The target is the cupin type-2 domain-containing protein from unclassified Bosea.

Target sequence: MRVIQPNSELEKWREGVLTSMRISAVVGSHQLCIFEQLCQPGLGAPMHAHTVEEILEVVEGQAEIRIEDEVMSVLPNQSVIVPAGSRHGFTNSGAGTLKVRATLASPVFEASYDDSEEVKRRYSPDAPP

Starting antibody, heavy chain then light, with residues numbered straight along each chain: VH: EVQLVESGGGLVQPGGSLRLSCAASGFTFSDYNIHWVRQAPGKGLEWVAVIYSANGNTAYADSVKGRFTISADTSKNTAYLQMNSLRAEDTAVYYCARNSKPALSRLAYWGQGTLVTVSS VL: DIQMTQSPSSLSASVGDRVTITCRASQDIRNELAWYQQKPGKAPKLLIYSASKLKSGVPSRFSGSGSGTDFTLTISSLQPEDFATYYCQQWFTKPYTFGQGTKVEIK

Structure prediction before any mutation:
Amino acid sequence: MRVIQPNSELEKWREGVLTSMRISAVVGSHQLCIFEQLCQPGLGAPMHAHTVEEILEVVEGQAEIRIEDEVMSVLPNQSVIVPAGSRHGFTNSGAGTLKVRATLASPVFEASYDDSEEVKRRYSPDAPP
Amino acid sequence: EVQLVESGGGLVQPGGSLRLSCAASGFTFSDYNIHWVRQAPGKGLEWVAVIYSANGNTAYADSVKGRFTISADTSKNTAYLQMNSLRAEDTAVYYCARNSKPALSRLAYWGQGTLVTVSS
Amino acid sequence: DIQMTQSPSSLSASVGDRVTITCRASQDIRNELAWYQQKPGKAPKLLIYSASKLKSGVPSRFSGSGSGTDFTLTISSLQPEDFATYYCQQWFTKPYTFGQGTKVEIK
């Protein structure tokens, strides 16, 4: 059994959004990844989709989350299930920092964004050493 | 190469039924959403239905809701549109179309269309 | 349902002209709009997505602008292959409605 330690290093994902990959193929996961994001007020994730199911949990702060045509306010200790292939995004609707935790049914991150033709991919098993 | 080929169009009487097929190739079918869009002769485009291949969810335009059913057979890389209780206003060329990337809000790939004529 | 109204319904233009087509949504759709080109007997072809993003392989003479309810497709210098019908489509909420179309014809 290997205990995975917290990683305090954060990646600037986009302006006002920092990401910490907690569990992925990089640390030996075969089926899931888990990451956390810290989002400044008014910022978050633009509309995008994954080919796999995602669970979004609000850990701290307040989020407005959109899945397809539905928009909900999501508070700490609440979660939403994003169906595979569904367009979604979220915004920090609070005054402080939003912390979200995402779990994907894939050992790597992959996303297709509405505003680009490129697929964003991270932590692939085929990534350079 | 991505290809979508519609089939199953034809002449049908009002109140009749038809099933359209959309045979897909050149991509992983379960990663994409399939839409049906129709165009009456000399008229504009009308969005009809979508199926989310990854989760099986569907949605329909109000004009066809309750009469049309979209479905997919992932093992055959094929989507279907079951059209029941057909009316004269359902006469159109029916296109199937796919988004450019999984679950994105744009239709980048289209079939050639299949004509459905509803006439006595 | 969100209604999409295009203007004009048709226009005549010469090669080299600047052409402007508008699309108005019946409610705020943010930037969730696509533009398509359709030639007679052919399937539509995607030009613009997210109101202003040019699809790969589409000539740079095409551009899109707008947000909210008012959107514009511009062809900066009309070419012979651009004579077609143009459609907008909103992606904000189902049903994903199209505009009625704008036919661009040779003057």

Please take every structure and every effect on binding in what follows as a presumably reasonable guess from a structure prediction model, not as a laboratory measurement.

## Trial 1: heavy Arg106 and light Tyr49

This variant carries two edits, heavy Arg106 to Tyr and light Tyr49 to Trp. Heavy Arg106 sits in CDR-H3, where its side chain hydrogen-bonds to the backbone of the target's Asp114 and Ser116. Light Tyr49 is a framework residue. Its ring packs against the target's Asp115, Ser116 and Glu117, and its side chain also hydrogen-bonds to the backbone of Glu117.

What happens? The variant is predicted to destabilize the complex strongly, so the starting antibody remains the template. The model finds no placement it trusts, which leaves us no new contacts to read. Both edits remove a side chain that was bonding to the target's backbone, and that may be the cost, but we cannot divide the blame between them.

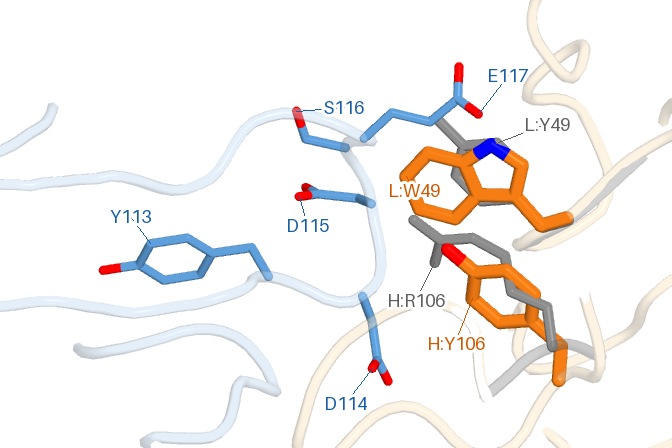
Heavy Arg106 to Tyr and light Tyr49 to Trp, old side chains gray and new ones orange, with target residues Tyr113 to Glu117 in blue, the variant laid onto the earlier design's pose. Only one of the repeated predictions is pictured each time, with dashes for its possible hydrogen bonds; the text counts only contacts that most of the models share.

## Trial 2: heavy Ala103

Here we have one edit, heavy Ala103 to Ile, again in CDR-H3. The alanine is a small side chain resting against the target's Gly85.

The variant is predicted to destabilize the complex by a wide margin, and the template is unchanged. Ile103 holds no lasting contact with the target, and its neighbor heavy Pro102 lets go of the target's Thr51. Isoleucine is much bulkier than alanine, so the likely reading is that this spot has no room for it.

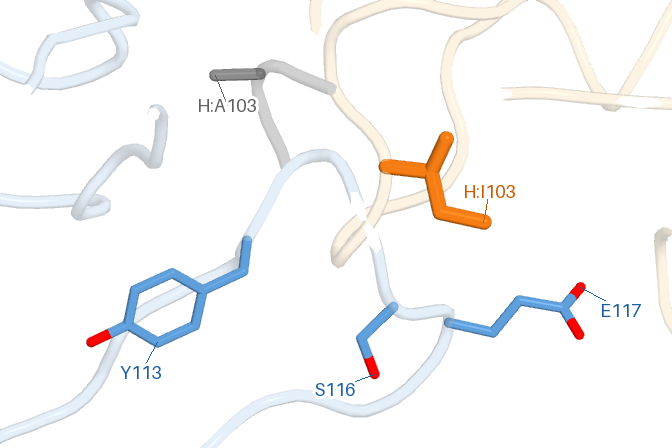
Heavy Ala103 to Ile, with target residues Tyr113, Ser116 and Glu117, the old binder laid onto the new pose.

## Trial 3: light Glu32 and light Lys55

Two light-chain edits come together, Glu32 to Asp and Lys55 to Gln. Glu32, in CDR-L1, forms salt bridges with the target's Arg66 and Arg87, although the target's Asp114, of like charge, is close by. Lys55, in CDR-L2, makes only marginal contact with the target's Glu117.

The pair is predicted to destabilize the complex, and strongly. We keep the template. Once more the model settles on no reliable pose. Aspartate has the same charge as glutamate on a shorter side chain, which might weaken its hold on two arginines, but with Lys55 altered as well this stays a suspicion.

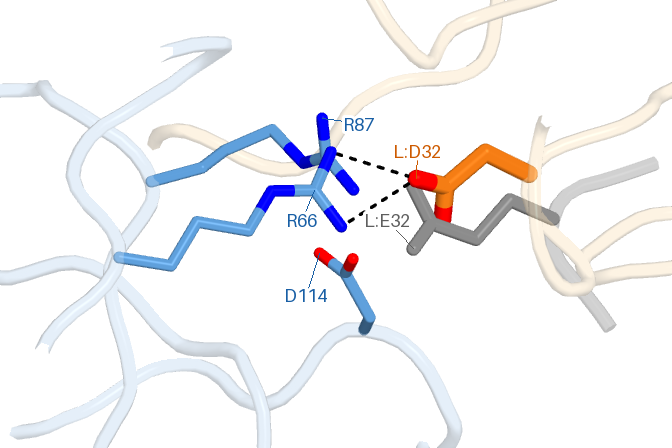
Light Glu32 to Asp, one of this variant's two edits, beside target residues Arg66, Arg87 and Asp114.

## Trial 4: light Thr93

The edit is light Thr93 to Lys, in CDR-L3. The threonine hydrogen-bonds to the target's Asp69.

This variant is predicted to stabilize the complex, a plain gain, and it becomes the new template. Lys93 packs against Asp69 in place of the hydrogen bond. The change has a price elsewhere, since heavy Ala103 loses Gly85, and heavy Leu104 loses the target's Ser112 and Tyr113. The simplest inference is charge: a positive side chain suits a negative aspartate.

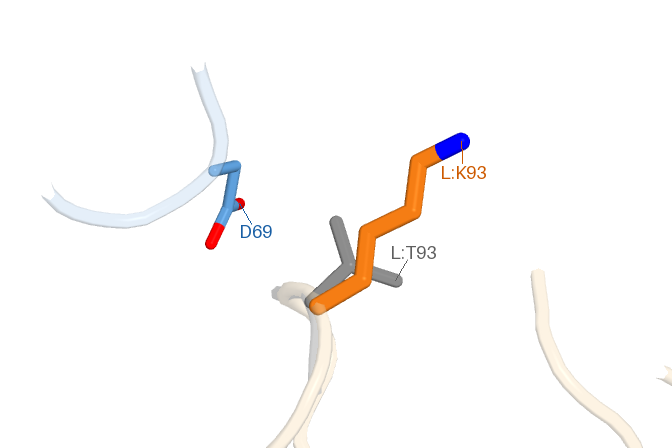
Light Thr93 to Lys, next to the target's Asp69.

## Trial 5: heavy Tyr52 and heavy Lys101

Two heavy-chain edits arrive at once, Tyr52 to Trp in CDR-H2 and Lys101 to Asn in CDR-H3. Tyr52 both packs on and hydrogen-bonds to the target's Glu68. Lys101 packs against the target's Val119.

Together they are predicted to stabilize the complex plainly, and the variant is our template from here on. Trp52 keeps both kinds of contact with Glu68. Asn101 trades Val119 for Glu117, packing on it and hydrogen-bonding to its backbone. Heavy Ala103 and Leu104 recover the contacts they had just lost, while light Lys94 gives up its salt bridge with Glu68. The new hydrogen bond is an attractive explanation, but nothing here separates asparagine's share from tryptophan's.

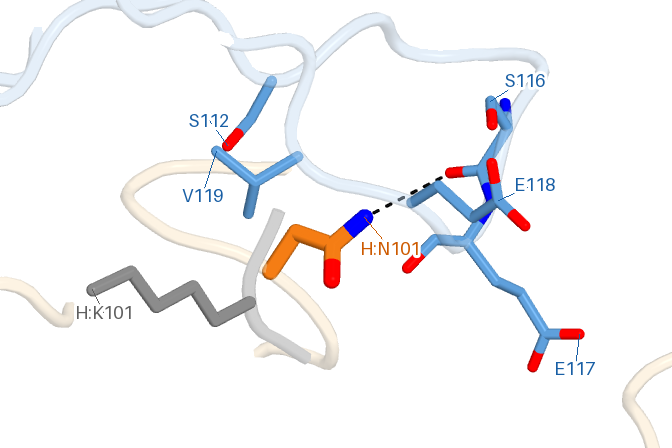
Heavy Lys101 to Asn, one of this variant's two edits, with target residues Ser112, Ser116, Glu117, Glu118 and Val119.

## Trial 6: light Glu32 alone

Now light Glu32 to Asp is made by itself, on the current template. Glu32 still bridges the target's Arg66 and Arg87, with Asp114 nearby.

The variant is predicted to destabilize the complex strongly, and the template stands. Curiously, Asp32 is modelled with the very same salt bridges. The visible losses are elsewhere: heavy Trp52 drops both its contacts with Glu68, and light Tyr49 no longer packs on Ser116. The shorter side chain may draw the light chain into a less favorable position, though the contacts alone do not prove it.

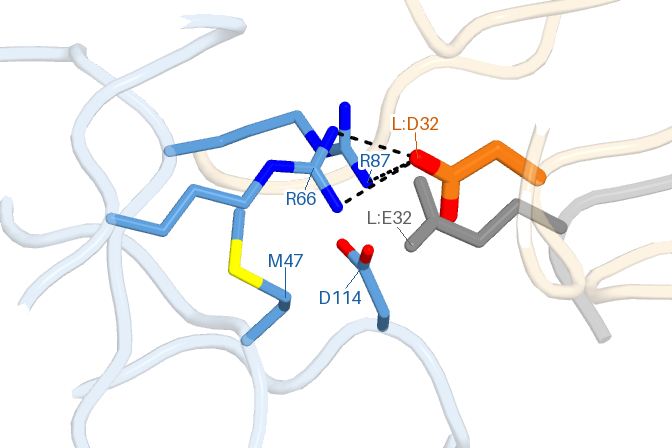
Light Glu32 to Asp, with target residues Met47, Arg66, Arg87 and Asp114.

## Trial 7: heavy Leu104

The edit is heavy Leu104 to Thr, in CDR-H3. The leucine packs against three target residues, Ser112, Tyr113 and Asp114.

This variant is predicted to stabilize the complex, again plainly, and it takes over as the template. Thr104 keeps only the contact with Ser112, and light Ser50 begins to pack on the target's Asp115. So fewer contacts at this position go with a better prediction. A likely reason is polarity: threonine is more at ease than greasy leucine beside a serine and an aspartate.

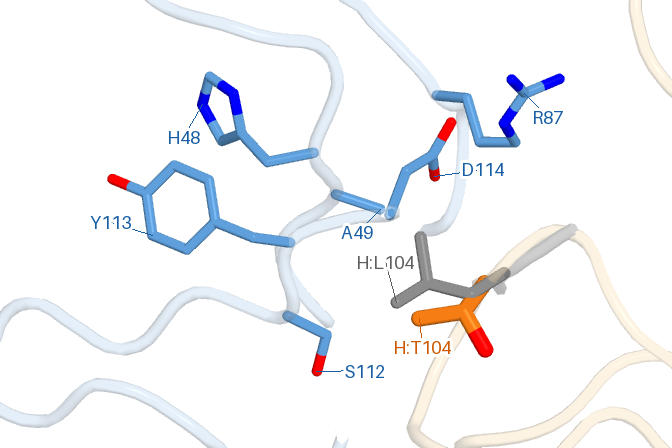
Heavy Leu104 to Thr, with target residues His48, Ala49, Arg87, Ser112, Tyr113 and Asp114.

## Trial 8: heavy Ala54

Heavy Ala54 to Val is the edit, in CDR-H2. The alanine packs on the target's Ala84.

Adding this little bulk is predicted to destabilize the complex strongly, so we return to the template. Val54 still touches Ala84, but its neighbors suffer. Trp52 loses Glu68 altogether, and heavy Asn55 stops packing on the target's Pro83. The larger side chain probably pushes the loop away from its best fit.

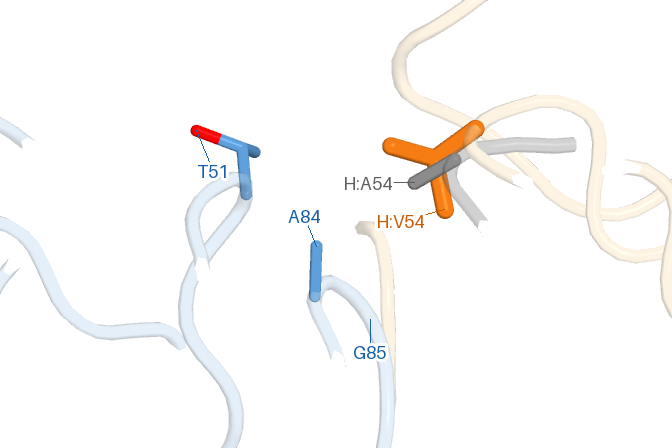
Heavy Ala54 to Val, with target residues Thr51, Ala84 and Gly85.

## Trial 9: light Tyr49 to Arg

We come back to the light framework with a single edit, Tyr49 to Arg. Tyr49 packs on the target's Asp115, Ser116 and Glu117, and hydrogen-bonds to Glu117's backbone.

The variant is predicted to destabilize the complex, clearly but not drastically. The template holds. Arg49 does gain a salt bridge with Glu117, on which it also packs, and it hydrogen-bonds to the backbone of Asp115. Yet across the interface heavy Asn101, Ala103 and Thr104 lose their packing on Glu117, Gly85 and Ser112, while Pro102 and Ala103 pick up other contacts. The new charge pair seemingly does not make up for the lost aromatic ring.

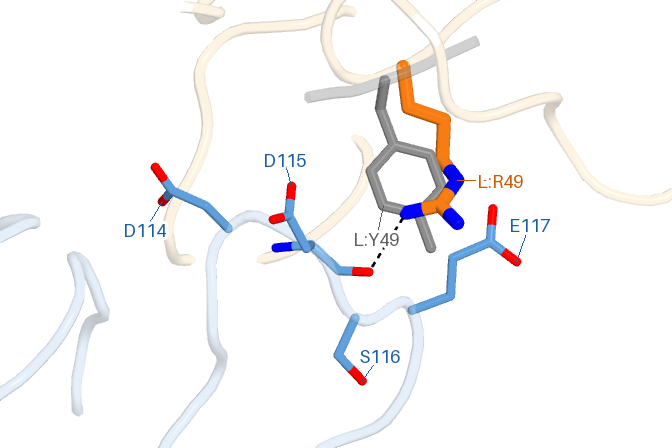
Light Tyr49 to Arg, with target residues Asp114, Asp115, Ser116 and Glu117.

## Trial 10: heavy Ser105 to Glu

This edit is heavy Ser105 to Glu, in CDR-H3. The serine packs on the target's Arg87 and hydrogen-bonds to the target's Asp114.

The variant is predicted to destabilize the complex to a large degree, leaving the template as it is. Glu105 finds no stable partner on the target, not even Arg87. Asn101, Ala103 and Thr104 on the heavy chain also lose the contacts they had in the template. Placing a negative charge near Asp114 is the probable fault.

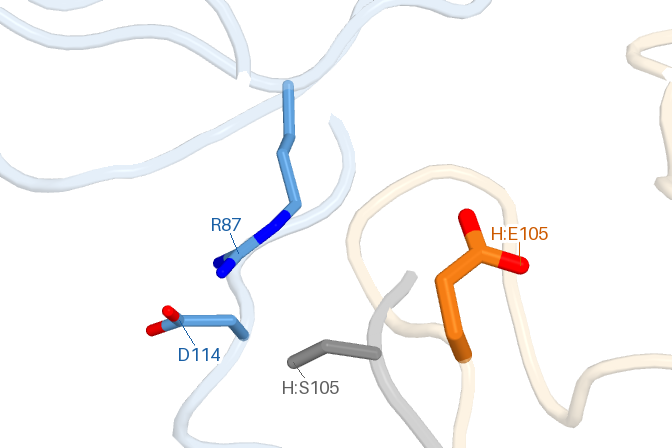
Heavy Ser105 to Glu, with target residues Arg87 and Asp114.

## Trial 11: light Tyr49 to Val

The same framework position gets another edit, light Tyr49 to Val. The tyrosine's packing and its hydrogen bond to Glu117's backbone are both at stake.

Valine is predicted to destabilize the complex, a plain loss, and the template does not move. Val49 keeps no steady contact with the target, and the heavy chain rearranges just as it does with arginine here. Valine has neither a ring nor a polar group, so it can replace neither of tyrosine's roles.

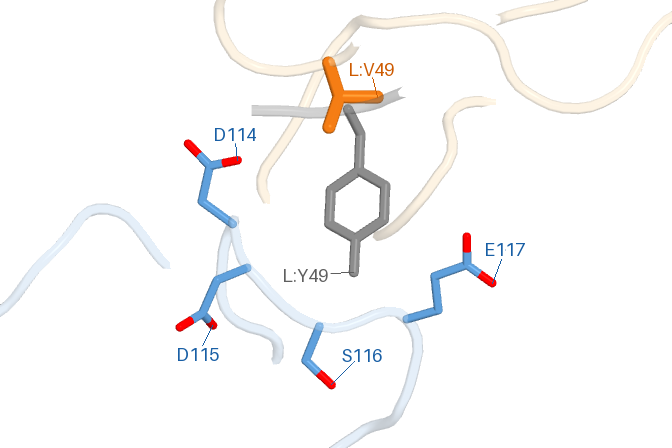
Light Tyr49 to Val, with target residues Asp114, Asp115, Ser116 and Glu117.

## Trial 12: heavy Asn33 and light Arg30

Two edits again, heavy Asn33 to Ala in CDR-H1 and light Arg30 to Thr in CDR-L1. Asn33 has only a faint contact with the target's Gly85. Arg30 lies near the target's Arg66, positive beside positive.

One might expect relief from removing that like charge. Instead the pair is predicted to destabilize the complex strongly, and we stay with the template. The model offers no dependable pose, the earlier contacts do not explain the size of the loss, and the two edits cannot be told apart.

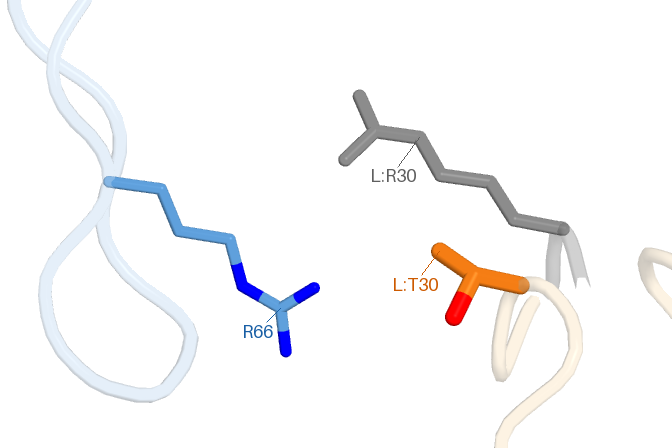
Light Arg30 to Thr, one of this variant's two edits, near the target's Arg66.

## Trial 13: heavy Ser105 to Arg

At heavy Ser105 the edit is now to Arg. The serine's partners are the target's Arg87 and Asp114.

This is predicted to destabilize the complex severely, and the template carries on. Arg105 reaches a salt bridge with Glu68 and still packs on Arg87, but the hydrogen bond to Asp114 is gone. Two positive charges now sit close together, a plausible source of the penalty.

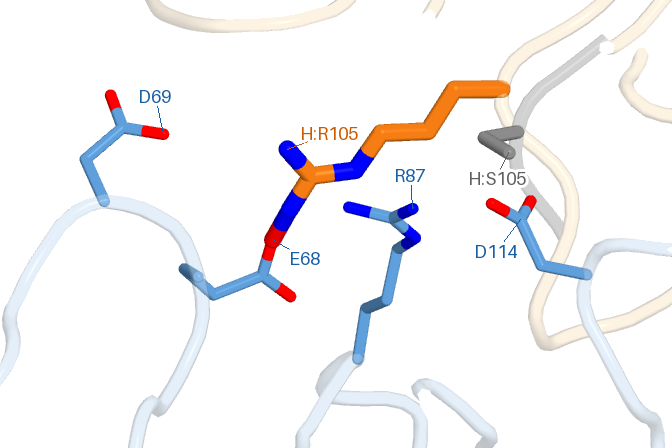
Heavy Ser105 to Arg, with target residues Glu68, Asp69, Arg87 and Asp114.

## Trial 14: light Phe92

The edit is light Phe92 to Leu, in CDR-L3. Phe92 packs on the target's Arg66, and its backbone hydrogen-bonds to the same residue.

The variant is predicted to destabilize the complex strongly, so the template is kept. No trustworthy pose emerges. Leucine is greasy too, but it lacks the aromatic ring, which can sit favorably against a positive arginine. That may be what is missed.

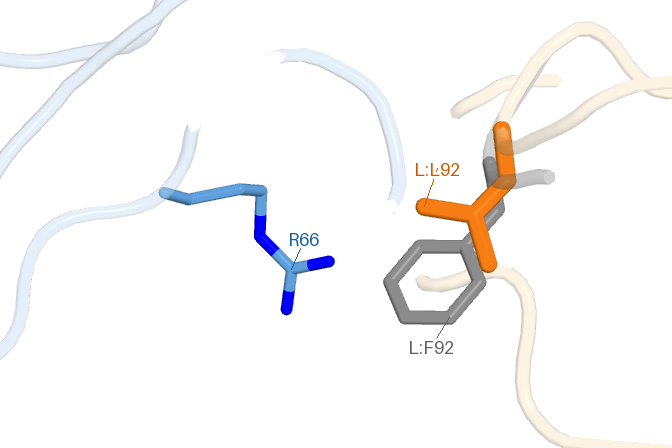
Light Phe92 to Leu, beside the target's Arg66.

## Trial 15: heavy Trp52

Heavy Trp52 to Arg is the edit, in CDR-H2. The tryptophan packs on and hydrogen-bonds to the target's Glu68.

On charge alone, arginine looks reasonable, and it does form a salt bridge with Glu68 while still packing on it. Even so, the variant is predicted to destabilize the complex by a large amount, and the template survives. Heavy Asn55, Asn101 and Ala103 lose their packing on Pro83, Glu117 and Gly85. Presumably the salt bridge cannot replace what the broad aromatic side chain provides.

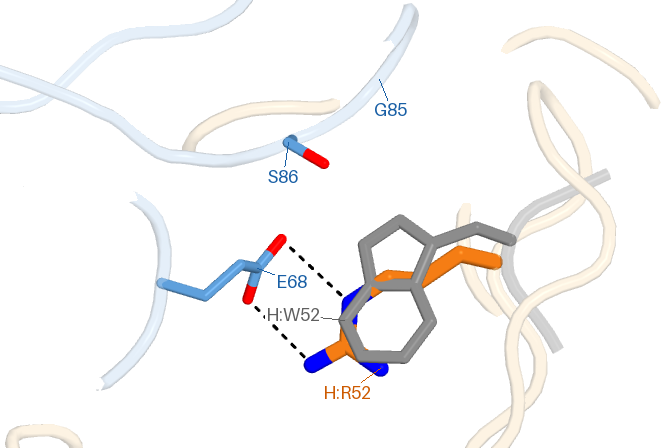
Heavy Trp52 to Arg, with target residues Glu68, Gly85 and Ser86.

## Trial 16: light Glu32 and light Lys93

Two light-chain edits, Glu32 to Asp and Lys93 to Thr. The first residue bridges the target's Arg66 and Arg87; the second packs on the target's Asp69.

Together they are predicted to destabilize the complex strongly, and the template is retained. Asp32 again shows both salt bridges, and Thr93 both packs on and hydrogen-bonds to Asp69. Locally, then, little seems wrong, while Asn101, Ala103 and Thr104 lose their template contacts. Aspartate at 32 does as badly alone, so it may account for much of this; the threonine's part stays open.

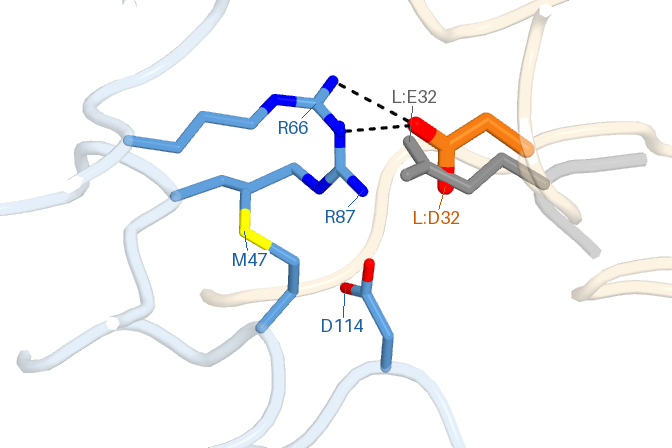
Light Glu32 to Asp, one of this variant's two edits, with target residues Met47, Arg66, Arg87 and Asp114.

## Trial 17: heavy Ser105 to Lys

The edit is heavy Ser105 to Lys, replacing the serine that packs on the target's Arg87 and hydrogen-bonds to its Asp114.

The variant is predicted to destabilize the complex strongly, and the template is not replaced. Lys105 packs on Arg87 with like charge facing like, and loses the bond to Asp114. As with arginine, repulsion is the natural suspect.

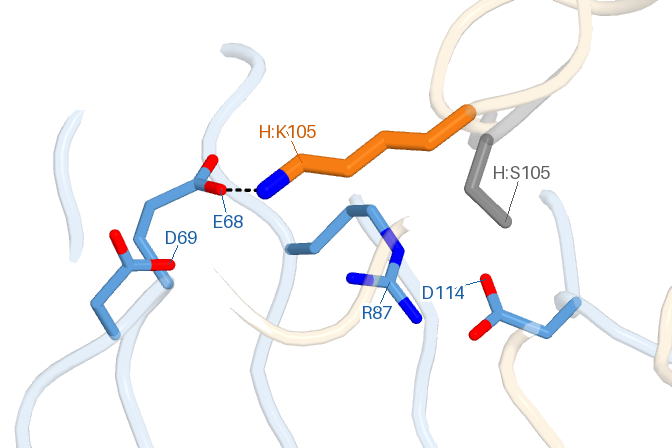
Heavy Ser105 to Lys, with target residues Glu68, Asp69, Arg87 and Asp114.

## What this target wants

The best design overall is the template set by heavy Leu104 to Thr. It also carries light Thr93 to Lys, heavy Tyr52 to Trp and heavy Lys101 to Asn, and it is predicted to be far more stable in complex than the starting antibody.

Final antibody, heavy chain then light: VH: EVQLVESGGGLVQPGGSLRLSCAASGFTFSDYNIHWVRQAPGKGLEWVAVIWSANGNTAYADSVKGRFTISADTSKNTAYLQMNSLRAEDTAVYYCARNSNPATSRLAYWGQGTLVTVSS VL: DIQMTQSPSSLSASVGDRVTITCRASQDIRNELAWYQQKPGKAPKLLIYSASKLKSGVPSRFSGSGSGTDFTLTISSLQPEDFATYYCQQWFKKPYTFGQGTKVEIK

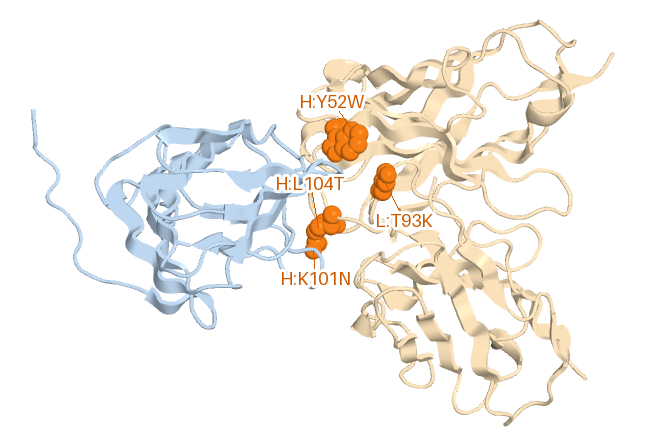
The whole final complex, target pale blue and binder pale orange, with the side chains that differ from the start as orange spheres.

On the heavy chain, the predictions favor small side chains where the loops press closest: alanine at 54 against the target's Ala84, and alanine at 103 against Gly85. Added bulk is costly at both. Position 105 wants a small, neutral, polar residue, because it sits between the target's Arg87 and Asp114, and a charge of either sign meets its like. Threonine is favored over leucine at 104. Tryptophan at 52 is clearly preferred to arginine, but its advantage over tyrosine is untested on its own, as is that of asparagine over lysine at 101.

On the light chain, keep glutamate at 32 for the target's Arg66 and Arg87; aspartate is not an equal substitute, even with the same salt bridges drawn. Keep phenylalanine at 92 against Arg66, and tyrosine at 49, where a ring and a polar group work together along Asp115 to Glu117. Lysine at 93 suits the target's Asp69, and Lys94 beside it, never varied here, forms a salt bridge with the same residue.

Avoid judging an edit by its new salt bridge alone, since arginine gains one at heavy 52, heavy 105 and light 49 and is predicted to do worse each time. And leave some questions open: heavy Arg106, heavy Asn33, light Arg30 and light Lys55 change only in company, so their own worth remains unknown.